Side-chain recognition between a minibinder and flagellar protein FlgN

The target was flagellar protein FlgN from Bacillota: MTVWEEFVAVLAEENALLEELIALGKLKQERINSAPEVARIAEDEQQVLERLEAADRRRAELFDVLAGGRGLEAWLLTLEEGPRTEAEPLLVKLAENLGELQALNSLNQQLLSQALSYVQFSMNLLTGEEAAPTYSRPKGSAPGRSFFDRKV

The starting minibinder had 69 residues: SISEFDLREILKEVLIQFLEETLERAELFEEASEARGRGRRSSREIEAVLEELRRIAPRRGRVVRRAMR

The predicted pose of the binder on its target:
Amino acid sequence: MTVWEEFVAVLAEENALLEELIALGKLKQERINSAPEVARIAEDEQQVLERLEAADRRRAELFDVLAGGRGLEAWLLTLEEGPRTEAEPLLVKLAENLGELQALNSLNQQLLSQALSYVQFSMNLLTGEEAAPTYSRPKGSAPGRSFFDRKV
Amino acid sequence: SISEFDLREILKEVLIQFLEETLERAELFEEASEARGRGRRSSREIEAVLEELRRIAPRRGRVVRRAMR
Repeated sequence: MTVWEEFVAVLAEENALLEELIALGKLKQERINSAPEVARIAEDEQQVLERLEAADRRRAELFDVLAGGRGLEAWLLTLEEGPRTEAEPLLVKLAENLGELQALNSLNQQLLSQALSYVQFSMNLLTGEEAAPTYSRPKGSAPGRSFFDRKV
Repeated sequence: SISEFDLREILKEVLIQFLEETLERAELFEEASEARGRGRRSSREIEAVLEELRRIAPRRGRVVRRAMR
């Protein structure tokens, strides 16, 4: 496999891995109030993340070889039409997938933090302990502190 | 327009997001597990990975500081 063929293959692989993470992130959003389901989805995410990091590292290595120190845009301008039409759509998709995943993760983090805060608040009400949430909530009139703060 | 540097930095930000989420879940689970007698080990492993990523990221400075603020 040539360096070029490997570069195109790794772009496709990285996009596929990002799309897997986007699908898992959407499922996680739907299941945000089920701790067992979120934990199972997170296990799947970890496996994909290992492959994603390796693919992205390999892409960067191949880019360094192919681009010869040029930036991505400058390098794309040096390509013949055939190679350019093969790689450029994959690079655009890569940028789109990364942006989508970043935004999805930000929303899911907010939702997860809220879900965990409500669990903490509910536990403190049931136990009669003070609650001390570490982040703000829209209806943050929760009493006291979490049972986590009273351990040991 | 998109640069190779920007793609790498966005990927790093995504990885950090996943690790921070996993750390938050693990820390909450750890506190619940200590109250119920269960052990934990994943928080320390995740923290070590986060420290490594943050160490690499400062060589890229500008983008990481924006992401971490």

The site lay along the target's helices, where leucines such as Leu49, Leu52 and Leu98 were bordered by charged and polar residues, including Lys28, Asp56, Arg59 and Asn105. The binder addressed it mainly through its first helix. All structures and binding outcomes were computed, not measured. Each variant was made from, and compared with, the best design so far, called the template.

Substituting Ile10 to Val and Glu13 to Gln in the first helix pushed predicted binding downward. Ile10 had rested against target Leu98, and Glu13 had hydrogen-bonded to target Gln102. Both changes were conservative, but the variant had no dependable placement and their effects could not be separated.

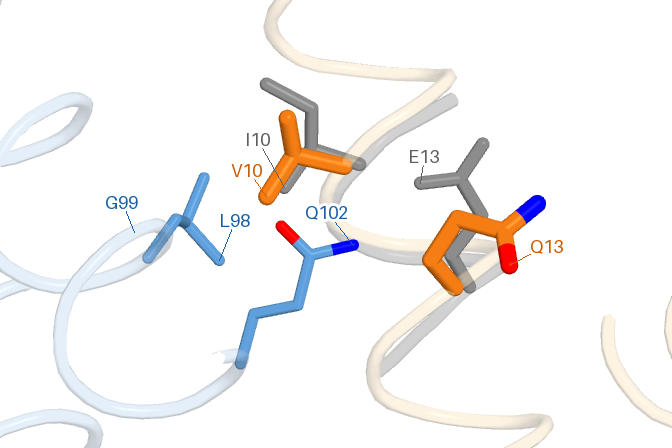
Ile10 to Val and Glu13 to Gln, with old side chains gray, new ones orange, and target Leu98, Gly99 and Gln102 blue. These views use one predicted model apiece and draw its polar contacts as dashes; some don't hold up in repeat predictions, and the text doesn't count them.

With Gln17 to His and Glu24 to Leu, the modelled interface was likely poorer than the template's. Gln17 had hydrogen-bonded to target Asn105, Ser106 and the Gln102 backbone, and Glu24 to target Ser113. A rigid imidazole may have failed to reproduce the amide's network, although neither substitution was tested alone.

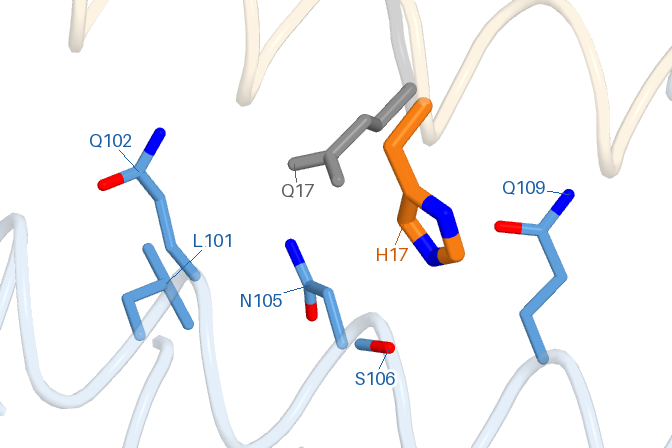
Gln17 to His beside target Gln102, Asn105 and Ser106.

There was reason to expect weaker binding from Leu11 to Tyr. The leucine had fitted among target Leu52, Asp56 and Leu98. No reliable complex emerged, but a larger ring with a polar tip plausibly crowded that space.

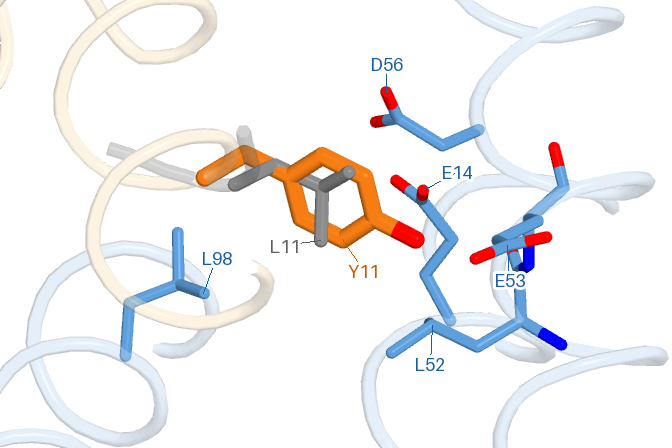
Leu11 to Tyr among target Leu52, Asp56 and Leu98.

Predicted binding after Glu4 to Trp was weaker. Near the start of the first helix, the glutamate had formed a salt bridge with target Arg59 and touched Phe63. An indole offered more nonpolar surface but could not replace the charge pair.

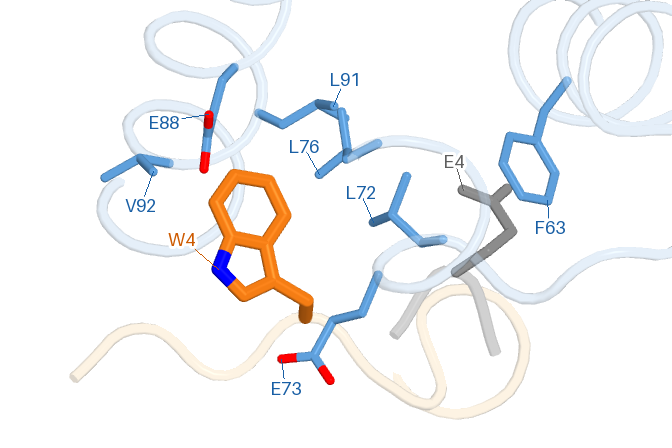
Glu4 to Trp, overlaid on the template's pose, near target Phe63 and Leu72.

When Glu21 to Tyr was applied, computed binding went down. Glu21 had paired with target Lys28 while lying near the like charge of target Glu45. Losing the attraction apparently cost more than relieving the repulsion gained.

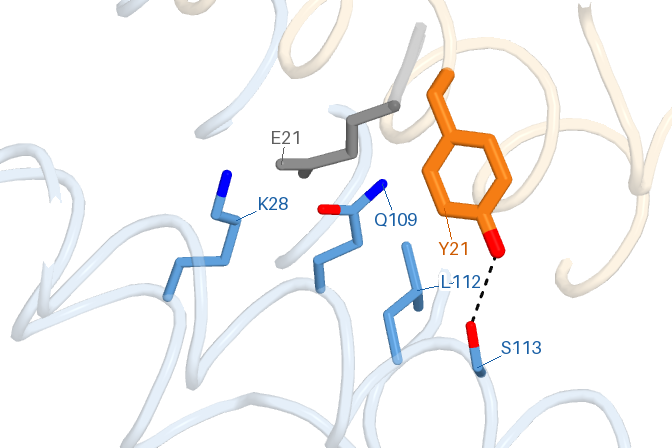
Glu21 to Tyr near target Lys28 and Leu112.

Phe18 to Glu drove predicted binding down. The ring had lain among target Leu21, Glu45, Leu49, Leu101 and Asn105. A carboxylate there probably faced both the cost of shedding water among leucines and repulsion from target Glu45.

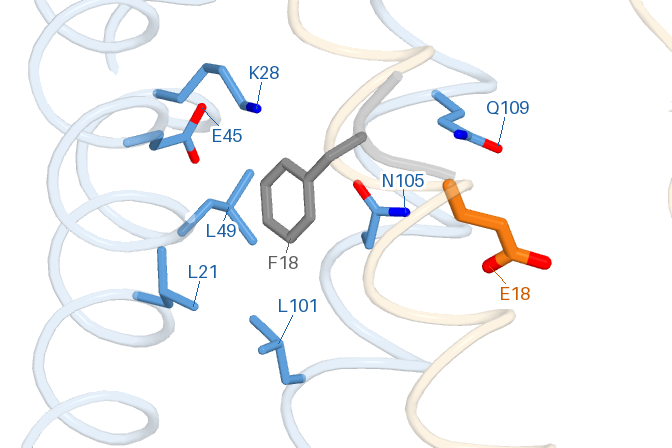
Phe18 to Glu among target Leu21, Glu45, Leu49 and Leu101.

The interface predicted for Glu21 to Lys was likely worse than the template's. The charge reversal removed the partner of target Lys28. Since tyrosine had also fared poorly, the salt bridge seemed the important feature of this position.

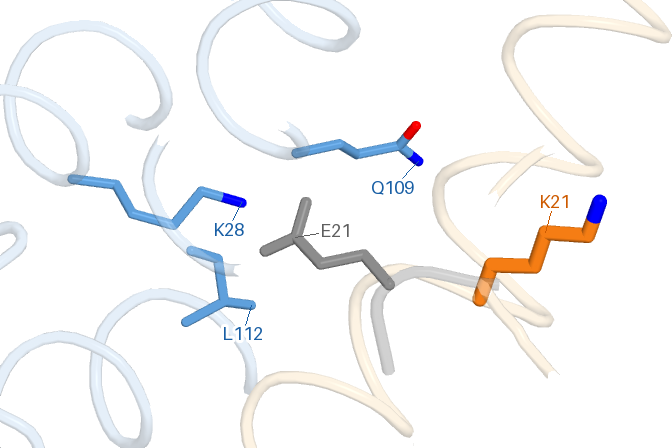
Glu21 to Lys near target Lys28, Gln109 and Leu112.

Phe18 to Tyr was expected to make binding much stronger. The ring kept its contacts with target Glu45, Leu49 and Asn105, gave up Leu21 and Leu101, and gained a hydrogen bond to Asn105. The binder shifted, and its Glu13 lost the bond to target Gln102. An uncharged ring with a hydroxyl seemed suited to this partly polar pocket. This variant became the template.

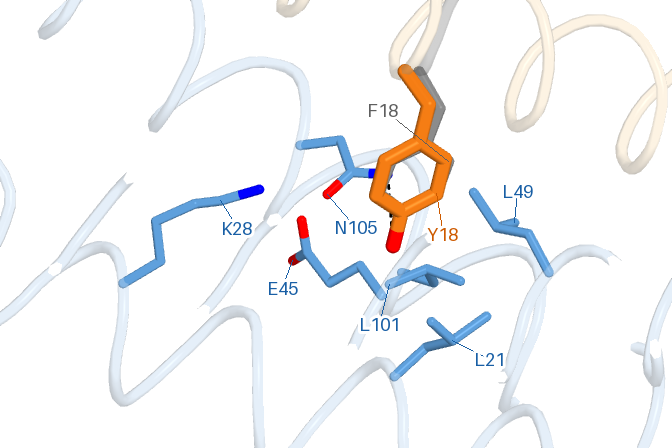
Phe18 to Tyr among target Glu45, Leu49 and Asn105.

After Leu15 to Phe and Leu28 to Met, modelled binding was far weaker. Leu15 had touched target Glu53, while Leu28 had nestled against target Leu116, Val119 and Phe148. Flexible methionine may have served that nonpolar patch less well, but the placement was uncertain and neither change could be singled out.

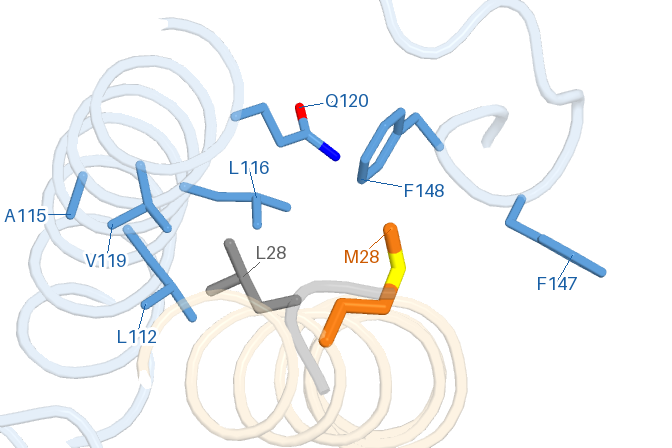
Leu28 to Met near target Leu116, Val119 and Phe148.

When Glu24 to Leu and Glu52 to Ala were applied, predicted binding went up. Leu24 kept the glutamate's contacts with target Leu112 and Ser113 and added Gln109. Nearby, binder Leu28 reached target Ala115, and binder Glu31 reached target Leu116. Position 52, in the second helix, made no lasting contact in either form. Better nonpolar packing was a plausible but unisolated cause, and the earlier setback involving Leu24 now pointed toward His17. Both substitutions entered the template.

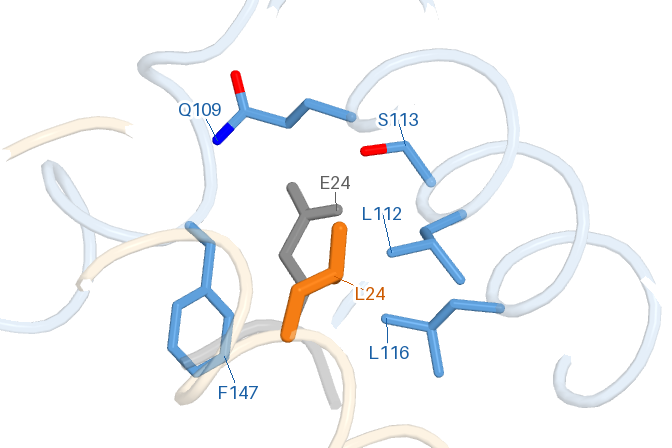
Glu24 to Leu beside target Gln109, Leu112 and Ser113.

Ile2 to Asp with Leu7 to Ile pushed computed binding sharply downward. In the binder's opening loop, Ile2 had covered target Leu72, Leu91 and Val92, whereas aspartate found no stable partner. Position 7 kept target Leu98 but lost Ala95, and the binder moved, shedding contacts at Leu11, Tyr18 and Glu31. Charge on a nonpolar patch and beta branching in the helix may both have contributed.

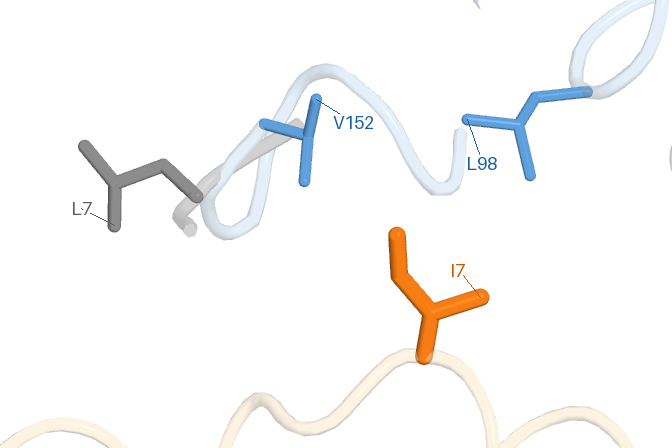
Leu7 to Ile near target Leu98 and Val152, with the old binder overlaid on the new pose.

For Glu31 to Lys, the modelled interface was likely about equal to the template's. Both side chains touched target Leu116, with lysine exchanging Gln120 for Met123, while binder Ile2 rearranged its distant contacts. Charge seemed to matter little this late in the first helix, and the template kept Glu31.

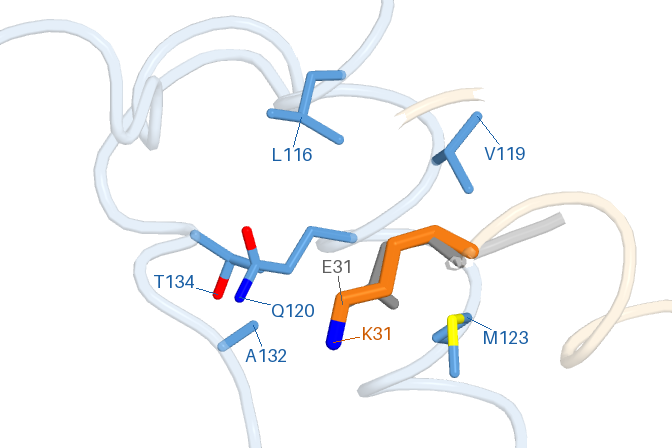
Glu31 to Lys near target Leu116, Gln120 and Met123.

There was reason to expect far stronger binding from Leu15 to Phe with Arg25 to His. Phe15 extended beyond target Glu53 to Leu49 and Leu52, and His25 added target Val38 to the existing Leu112 contact. As the binder shifted, Glu13 and Gln17 regained hydrogen bonds to target Gln102 and Asn105, respectively, while Tyr18 lost its own. Wider nonpolar coverage probably helped, although Phe15 had earlier fared badly with another partner and could not take sole credit. Both substitutions were carried forward.

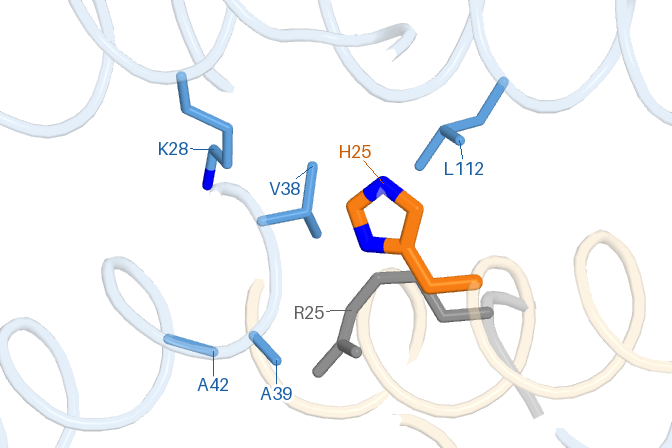
Arg25 to His near target Val38 and Leu112.

Predicted binding after Glu4 to Met was much weaker. Methionine kept target Phe63 and reached Leu72, but the bridge to Arg59 vanished, and the displaced binder lost contacts at Arg8, Glu13 and Phe29. As with tryptophan, nonpolar bulk appeared a poor exchange for charge.

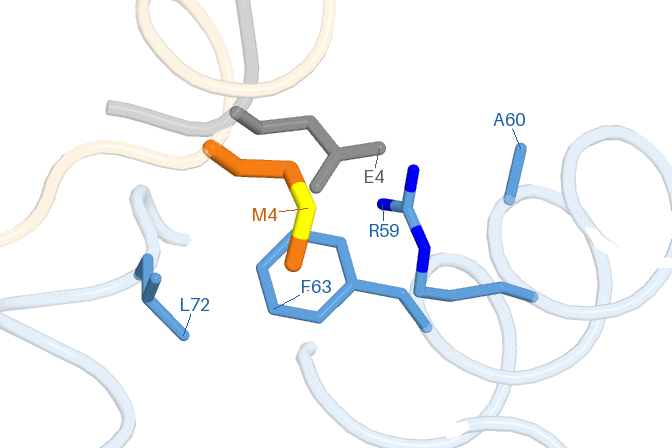
Glu4 to Met near target Arg59, Phe63 and Leu72.

With Arg8 to Tyr and Leu11 to Ala applied, computed binding fell steeply. Arg8 had formed a salt bridge with target Asp56, and Leu11 had lain between target Leu52 and Leu98. No trustworthy arrangement was found; the missing charge, a cavity left by alanine, or both could have been responsible.

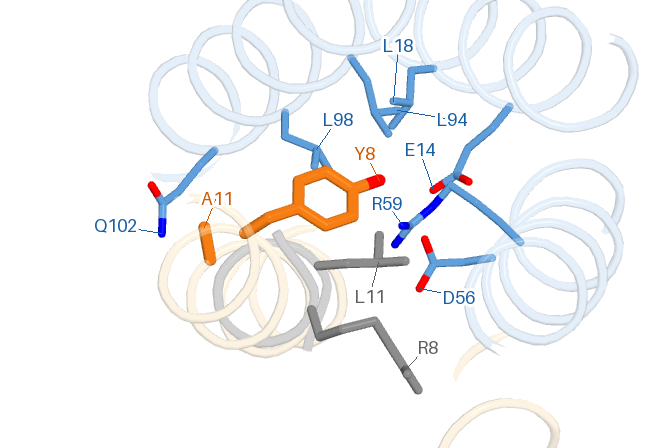
Arg8 to Tyr and Leu11 to Ala, overlaid on the template's pose, near target Asp56, Arg59 and Leu98.

Ile10 to Met sent predicted binding far lower. Isoleucine had touched target Leu98 and Gln102, but methionine retained only Leu98. The binder slid, moving its Leu7 from target Leu98 to Leu94 and breaking its Glu13 hydrogen bond. Isoleucine's particular shape may have held the helix in place, consistent with the earlier valine variant.

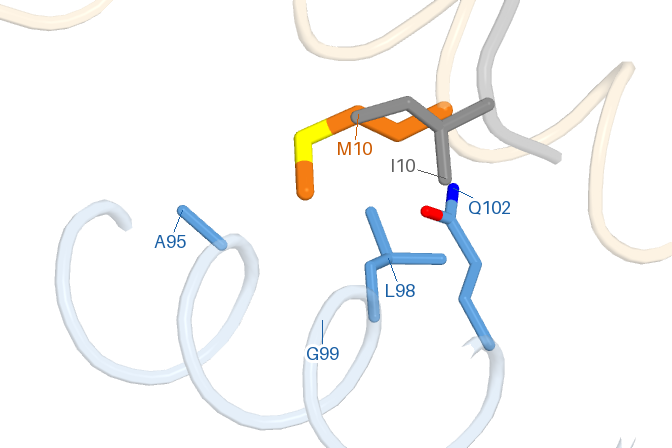
Ile10 to Met beside target Leu98 and Gln102.

The interface computed for Leu28 to Arg with Ala35 to Leu was likely much worse than the template's. Leu28 had leaned on target Ala115 and Leu116, and binder Ala35, in a loop, on target Met123. Charge on a nonpolar surface or crowding at the loop could have explained this, but the complex was too uncertain to tell.

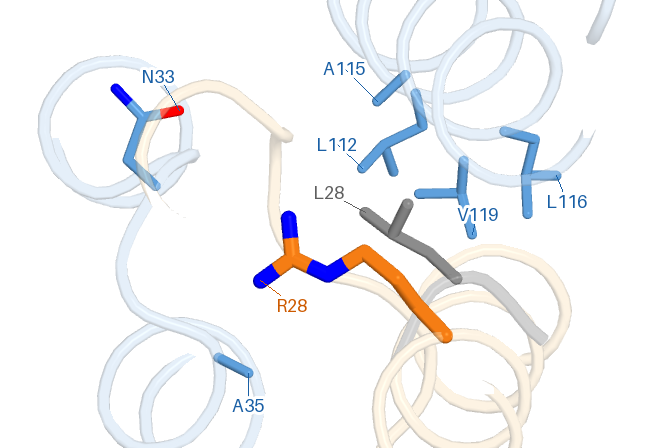
Leu28 to Arg near target Ala115, Leu116 and Val119.

Glu4 to Pro with Leu19 to Ala was expected to weaken binding greatly. Position 4 lost target Arg59 and Phe63, and position 19 lost target Phe147. The binder shifted, also breaking a salt bridge between its own Arg59 and target Glu50. Proline removed the charge and may have disturbed the helix, while alanine probably lacked reach; their shares remained unresolved.

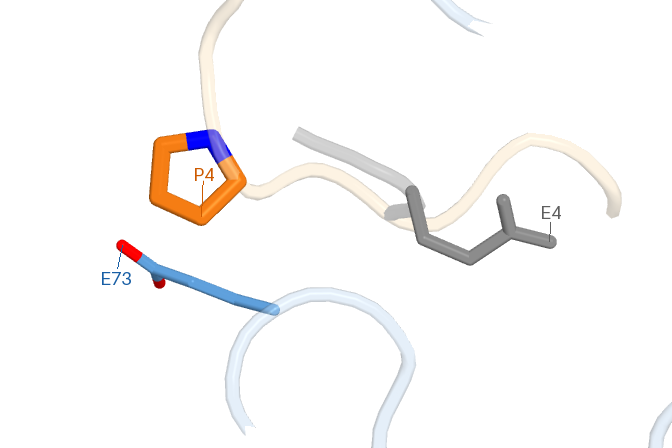
Glu4 to Pro near target Glu73, with the old binder overlaid on the new pose.

The best design, predicted to bind far better than the start, carried Leu15 to Phe, Phe18 to Tyr, Glu24 to Leu, Arg25 to His and Glu52 to Ala: SISEFDLREILKEVFIQYLEETLLHAELFEEASEARGRGRRSSREIEAVLEALRRIAPRRGRVVRRAMR

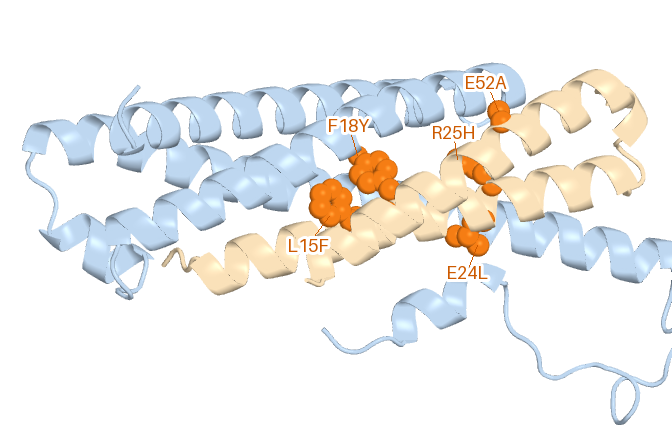
The final complex, with the target pale blue, the binder pale orange and the substituted side chains as orange spheres.

The predictions favored a binder with a long, closely fitted nonpolar face. Ile2, Leu7, Ile10 and Leu11 supplied aliphatic contacts at one end, Phe15 and Tyr18 set aromatic rings around target Leu49, and Leu24, His25 and Leu28 covered the region of target Leu112 and Leu116. Only tyrosine at position 18 was shown to help on its own. The second helix added contacts whose importance went untested.

Along this face, the models favored complementary polar groups: acids at binder positions 4 and 21 for target Arg59 and Lys28, a base at position 8 for target Asp56, and an amide at position 17 for target Asn105 and Ser106. Position 31 tolerated either charge. The predictions argued against trading those salt bridges for bulk, placing charges on the nonpolar patches, or reshaping the side chains at positions 10 and 11.